Interviewer: The target is large ribosomal subunit protein bL17 from Pseudomonadota: MTHGVSHRHFGRDTTARKALLRGLAMNIIEHGTIKTTLPKAKDLRRVIEPLITKARVDTVANRRDVAKDITNPVLLKKLFEEVAPRFVGVNGGYTRVMKAGFRQGDAADMAVIQLTRLPE

The starting nanobody, numbered sequentially rather than by an antibody scheme, is: EVQLVESGGGLVQAGGSLRLFCAASGFTLSGSTSAWLRQAPGKRREWVALIYSSGSTRYAKSVKDRFTISRDNAKNTVSLQMNSLKPEDTAIYFCAKIDESDPNGEYSWGQGTQVTVSS

The two are predicted to dock like this:
């Protein structure tokens, strides 16, 4: 058992976890598909999908709100102008998670997470 | 009850024009984002044009400069002017609205109107 028990305490890792997930959200906005650990992919889904939902409605208030998580202004623009419009009228998930084997070293469960509708 | 009714579809020759209309009842379009979407046979439904409550518009790349979305707040309608039509524009066209205060809410949909562009 290498790291089989999580000893992370609530509060101690919250800032680092938010920064990690925000970084992954920007990566999936930029690339459409990323590879990460399976737990992180599941967590990323819970972060990116509400952002896409909000970005389908392009208002000043929504840009301001989403910018709290998507701090790179180029990627914020891409989310609102290229990514989110493709999901207008879509019911259900904007992402898919697929298992992608195990990472060497720590044998972490790996996954690919991708947008189900890719920007042109 | 919220209702959207599309009209104006039909058969047209390539290079021709059509104007679609979407009449709304049960809500005010000026407070919503309105969308035109289309679904061609065997394809997923995809967005065509958006008009936000601000009046700002956005278009899919395939229709930019050929299609114009507009809203008439007095008549509570949104329309889609489609110029320079191509056979690949053949689809069922749907009007949808999104409540800007609740983007997680259910879409309101019309029944759709068929547009067929012949060569």
């Amino acid at each position: 058992m290498t790291h089989g028990v999580s000893h992370r305490h609530f509060g101690r890792d919250t800032t680092a976890r938010k920064a990690l997930l925000r970084g992954l959200a920007m990566n999936i906005i930029e690339h459409g598909t990323i590879k990460t650990t399976l737990p992180k992919a599941k967590d990323l889904r819970r972060v990116i999908e509400p952002l896409i939902t909000k970005a389908r409605v392009d208002t000043v208030a929504n840009r301001r709100d989403v910018a709290k998580d998507i701090t790179n202004p180029v990627l914020l623009k891409k989310l609102f102008e290229e990514v989110a419009p493709r999901f207008v009228g879509v019911n259900g998930g904007y992402t898919r998670v697929m298992k992608a084997g195990f990472r060497q070293g720590d044998a972490a469960d790996m996954a690919v997470i991708q947008l189900t509708r890719l920007p042109e | 009850e919220v209702q959207l009714v599309e009209s104006g579809g039909g058969l047209v020759q390539a290079g021709g024009s059509l104007r679609l209309f979407c009449a709304a009842s049960g809500f005010t379009l000026s407070g919503s984002t309105s969308a035109w979407l289309r679904q061609a046979p065997g394809k997923r439904r995809e967005w065509v044009a958006l008009i936000y409550s601000s009046g700002s518009t956005r278009y899919a790349k395939s229709v930019k400069d050929r299609f114009t979305i507009s809203r008439d707040n007095a008549k509570n309608t949104v329309s889609l002017q489609m110029n320079s039509l191509k056979p690949e524009d053949t689809a069922i066209y749907f009007c949808a609205k999104i409540d800007e205060s609740d983007p997680n809410g259910e879409y309101s949909w019309g029944q759709g109107t068929q547009v067929t562009v012949s060569s």

Designer: All structures and binding outcomes here are computed, not measured.

Interviewer: What does T33N do in the binder's CDR1?

Designer: T33 only grazes target V57. The substitution is computed to be unfavorable, so the starting design remains the running best. The variant has no reliable placement on the target, and so faint an original contact does little to explain why.

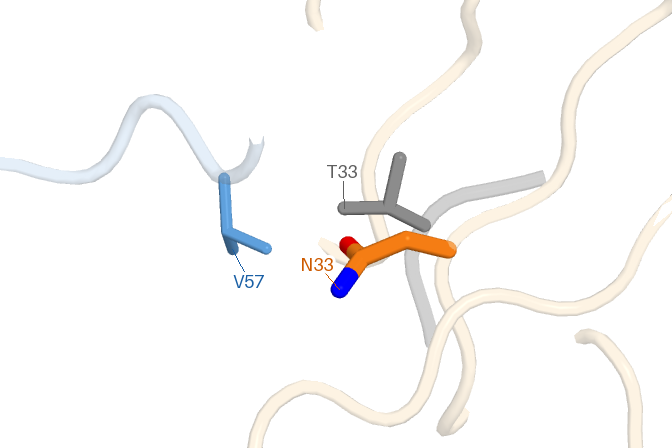
T33N near target V57, with the old side chain gray, the new one orange and target residues blue. Only one of the repeated predictions is pictured each time, with dashes for its possible hydrogen bonds; only those that persist from model to model count as bonds in the text.

Interviewer: How about R58Y+Y107W?

Designer: Binder R58, in CDR2, forms salt bridges with target D58 and E81, rests against E81 and lies near the like-charged R63. Binder Y107, in CDR3, lies against target R56, V88 and G89, hydrogen-bonding to R56 and the G89 backbone. The pair is computed to be unfavorable and is dropped. No dependable complex emerges, and this design alone cannot show which substitution is responsible.

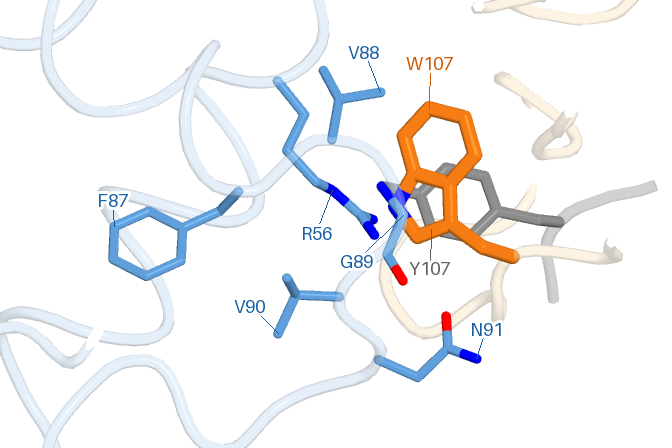
Y107W with target R56 and the stretch from F87 to N91.

Interviewer: What happens with T33V?

Designer: Valine replaces the hydroxyl of the threonine that brushes target V57 with a methyl group. That is computed to be unfavorable, and T33 stays. The binder's position becomes uncertain. Since both a polar and a nonpolar replacement lose ground, threonine may help shape the binder itself, though the contacts cannot establish that.

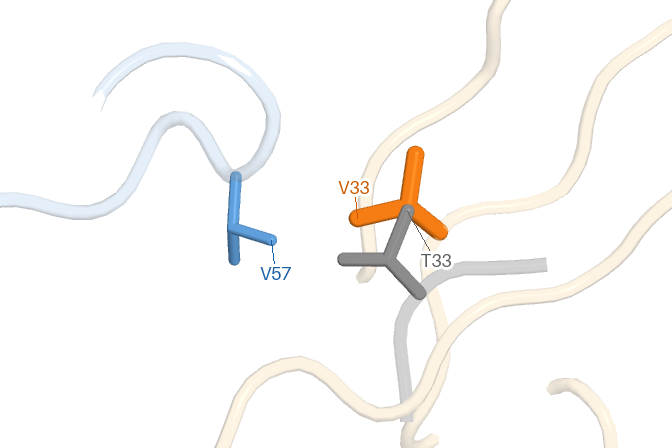
T33V beside target V57.

Interviewer: And Y107I?

Designer: This puts a branched aliphatic side chain where the tyrosine meets target R56, V88 and G89. The design is computed to be unfavorable and is set aside. It yields no trustworthy arrangement to inspect, but isoleucine plausibly cannot cover this patch as a flat ring does.

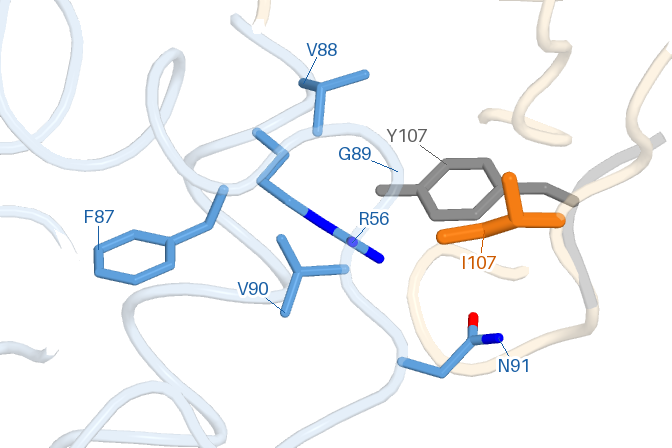
Y107I among target R56, V88, G89 and their neighbors.

Interviewer: What does R58Y do by itself?

Designer: It replaces the arginine that pairs with target D58 and E81. Alone, it is computed to be unfavorable, so the starting design stands. The binding geometry is unresolved. A likely reason is that tyrosine, although able to pack and hydrogen-bond, offers the two carboxylates no positive charge.

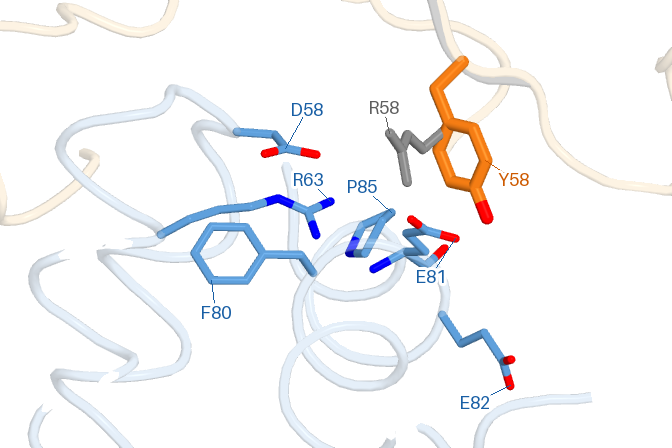
R58Y laid onto the earlier design's pose, near target D58, R63 and E81.

Interviewer: What about N104Q in CDR3?

Designer: Binder N104 just reaches target T53, and glutamine extends the same amide by one carbon. The change is computed to be about neutral and is not carried forward. Q104 does settle against T53, which suggests that fuller contact at this spot is worth little.

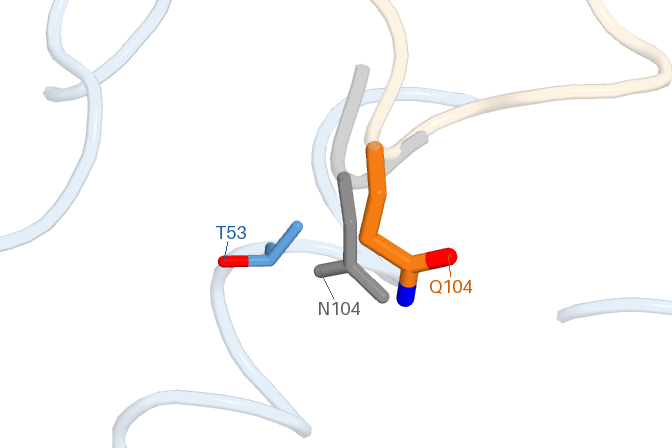
N104Q next to target T53.

Interviewer: How does Y52F+E100K fare?

Designer: Binder Y52, in CDR2, rests on target V57 and D58, while binder E100, in CDR3, also touches V57. Together the substitutions are computed to be unfavorable, and neither is kept. With no credible placement of the binder, the cost could come from the missing hydroxyl, the reversed charge or both.

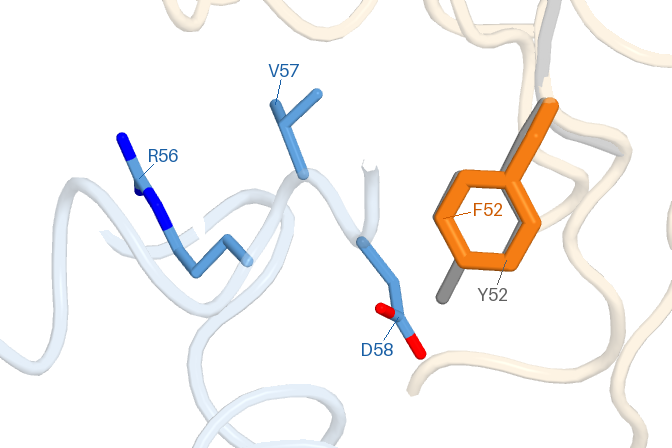
Y52F overlaid on the earlier design's pose, with target R56, V57 and D58.

Interviewer: And R58Y+I98D?

Designer: Binder R58 bridges to target D58 and E81, and binder I98, in CDR3, makes a nonpolar contact with target V57. This design is computed to be unfavorable, leaving the running best unchanged. Its docking is uncertain. Aspartate seems a poor partner for valine, but R58Y already loses ground alone, so the share due to I98D is unknown.

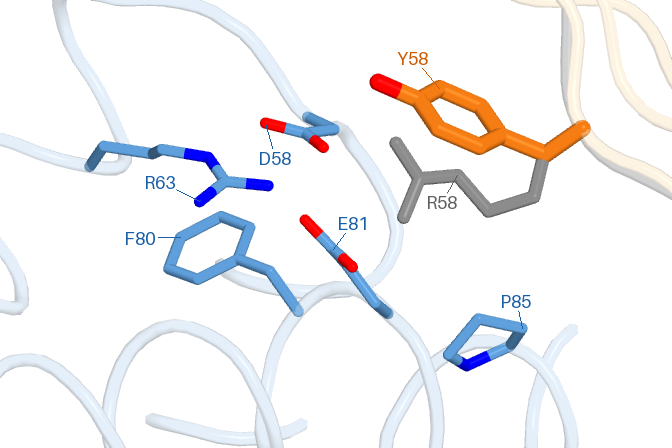
R58Y placed on the earlier design's pose, with target D58, R63, F80, E81 and P85.

Interviewer: What comes of Y107F?

Designer: It removes the hydroxyl from a tyrosine that covers target R56, V88 and G89 and hydrogen-bonds to R56 and the G89 backbone. The substitution is computed to be favorable, and this becomes the running best. F107 touches the same residues without either hydrogen bond. The ring therefore seems to be what matters, and the hydroxyl's bonds may not repay the cost of taking it out of water.

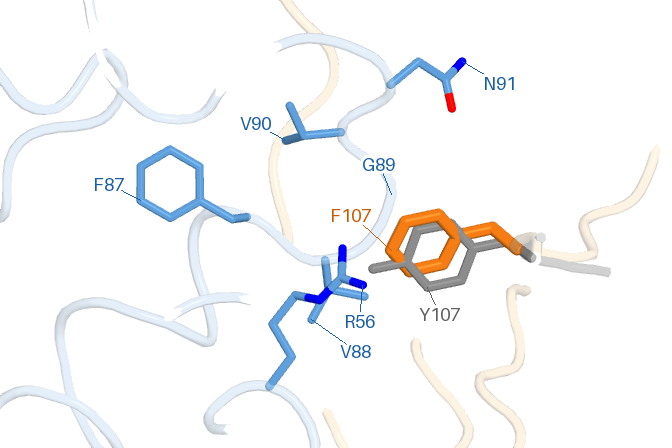
Y107F against target R56 and residues F87 to N91.

Interviewer: With F107 in place, what does R58H do?

Designer: Here binder R58 forms a salt bridge with target D58 and leans on E81, with R63 nearby. Histidine is computed to be strongly unfavorable, so arginine stays. No well-defined complex is predicted. Being shorter and mostly uncharged, histidine probably supplies neither the reach nor the charge these acidic residues call for.

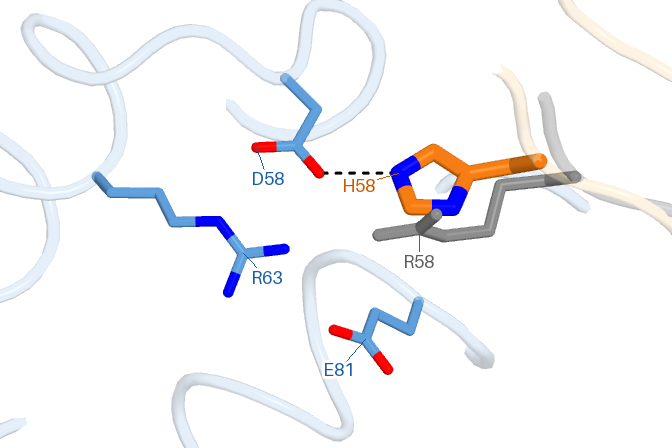
R58H with target D58, R63 and E81.

Interviewer: What about F107W?

Designer: Binder F107 sits against target R56, V88 and G89. Enlarging the ring is computed to be favorable, and W107 joins the running best. It keeps V88 and G89, gives up R56 and adds a backbone hydrogen bond to target N91. Target R56 now meets binder I98 and the backbone of binder G105, while target V88 gains binder W47 and loses I98. The backbone bond from binder R45 to target R117 also goes. The larger ring may seat the interface better overall, and the result points to R58Y as the likely liability in R58Y+Y107W.

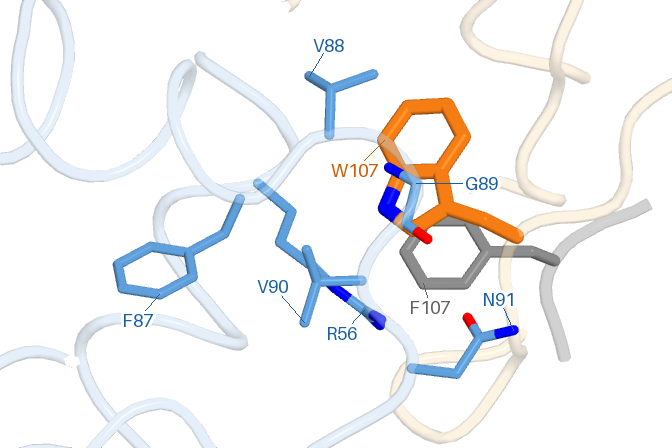
F107W alongside target R56, V88, G89 and N91.

Interviewer: How does R58F+E106G turn out?

Designer: Binder R58 still pairs with target D58 and touches E81, and binder E106, in CDR3, lies against target N91. The combination is computed to be strongly unfavorable and is discarded. The binder cannot be placed reliably. Losing the arginine's charge is the natural suspect, given the other replacements there, but E106G is not separated from it.

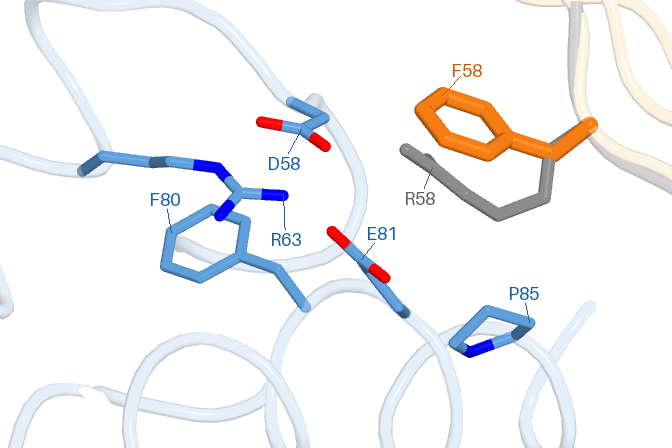
R58F superimposed on the earlier design's pose, near target D58, R63 and E81.

Interviewer: And N104D+W107F?

Designer: Binder N104 has no lasting target contact in the running best, while W107 covers target V88 and G89 and makes its backbone bond to N91. These changes are computed to be strongly unfavorable, so both are rejected. D104 only skims target T53, and F107 returns to target R56, V88 and G89. The contacts that binder W47, I98 and G105 gained with tryptophan disappear. Binder R45 regains its bond to target R117, and binder R44 nears the like-charged target R96. Undoing the tryptophan probably explains part of the loss, and the aspartate may add to it.

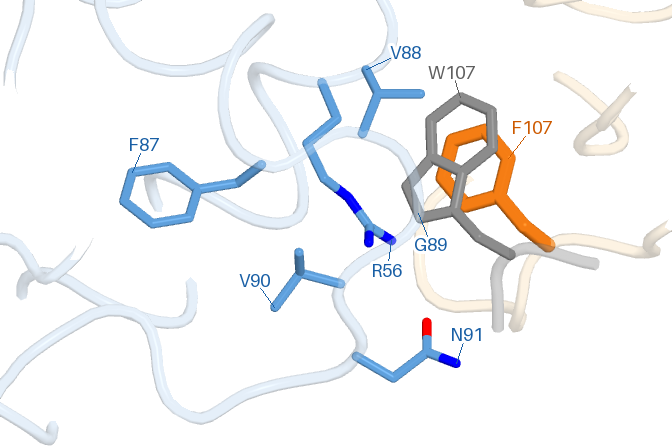
W107F with target R56 and the segment from F87 to N91.

Interviewer: What is the effect of I98N?

Designer: Binder I98 now rests against target R56. Asparagine, similar in size but polar, is computed to be strongly unfavorable, and isoleucine is retained. N98 makes only glancing contact with target V57. Binder W47 loses target V88 and binder W107 loses its bond to target N91, although binder R45 bonds to target R117 again and binder R58 recovers its salt bridge with target E81. A hydrophobic side chain here may brace the surrounding interface.

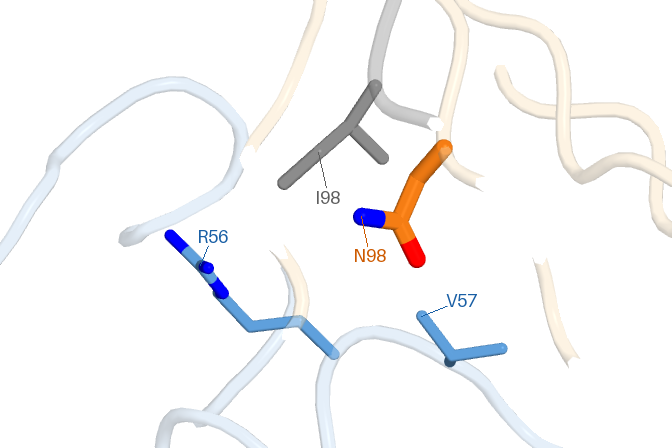
I98N near target R56 and V57.

Interviewer: What does Y52F do on its own?

Designer: It takes the hydroxyl off the ring lying on target V57 and D58. The result is computed to be unfavorable, so Y52 remains. F52 touches the same residues, but binder R44 loses its hydrogen bond to the target T116 backbone, and binder R58 slips off target E81. The local contacts do not explain the loss, though the hydroxyl may help orient the binder.

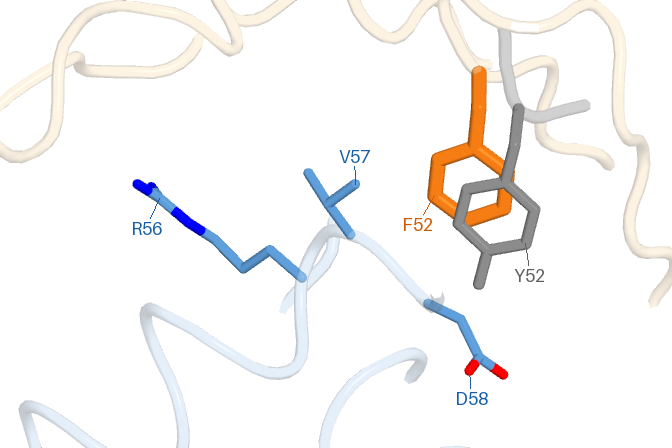
Y52F beside target R56, V57 and D58.

Interviewer: How about S56K+E106G?

Designer: Binder S56, in CDR2, has no consistent target contact, and binder E106 touches target N91. The pair is computed to be favorable and becomes the running best. K56 forms a salt bridge with target D58, despite the nearby positive R63. G106 only brushes target R56 and N91, and binder L37 gains contact with target G89. The added ion pair is a plausible cause, and glycine may let CDR3 relax, but neither substitution can be credited alone.

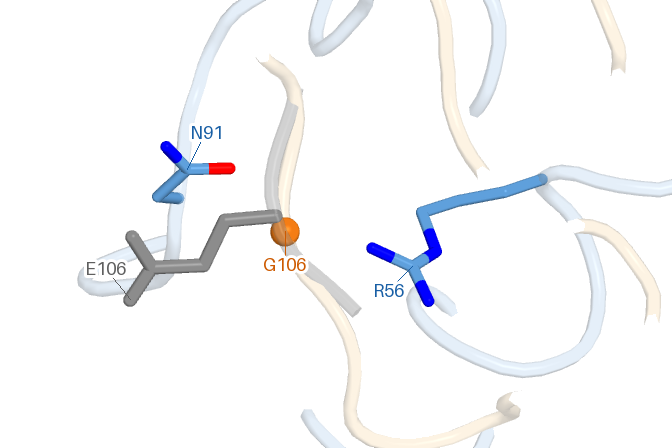
E106G with target R56 and N91.

Interviewer: Which design is best overall?

Designer: The one carrying S56K+E106G+Y107W. It is computed to be strongly favorable relative to the start, with a confidently predicted interface. Its sequence is: EVQLVESGGGLVQAGGSLRLFCAASGFTLSGSTSAWLRQAPGKRREWVALIYSSGKTRYAKSVKDRFTISRDNAKNTVSLQMNSLKPEDTAIYFCAKIDESDPNGGWSWGQGTQVTVSS

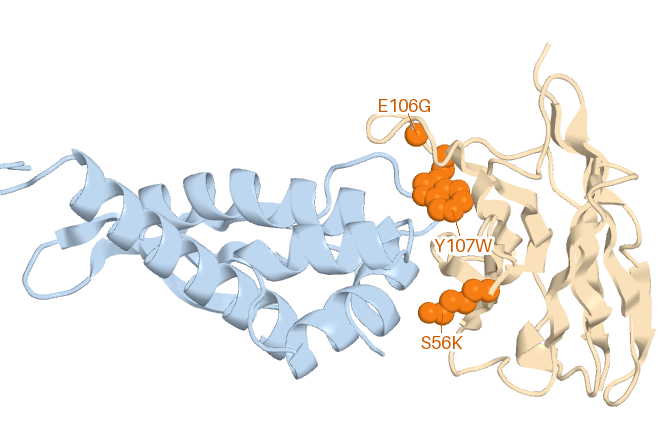
The whole final complex, with the target pale blue, the binder pale orange and side chains that differ from the start as orange spheres.

Interviewer: What does this target want from a binder?

Designer: The predictions favor positive charge facing target D58 and E81. That means arginine at binder position 58, where every design with a replacement fares worse, and lysine at 56 is favored in combination with glycine at 106. Against target V88 and G89, they favor an aromatic side chain at binder position 107, with tryptophan ahead of phenylalanine and phenylalanine ahead of tyrosine.

They also favor keeping the binder's hydrophobic I98 beside target R56, its Y52 on target V57 and D58, and its T33. In the final model, the backbones of binder P103 and G105 hold target R56. Binder framework residues L37, W47 and W109 cover target P85, R86, V88 and G89, while binder R44 and R45 engage target T116 and R117, though none of these positions is varied.

The predictions argue against an uncharged residue at binder position 58, a polar one at 98 and isoleucine at 107. They also caution against treating all tyrosines alike, since removing the hydroxyl helps at 107 and hurts at 52.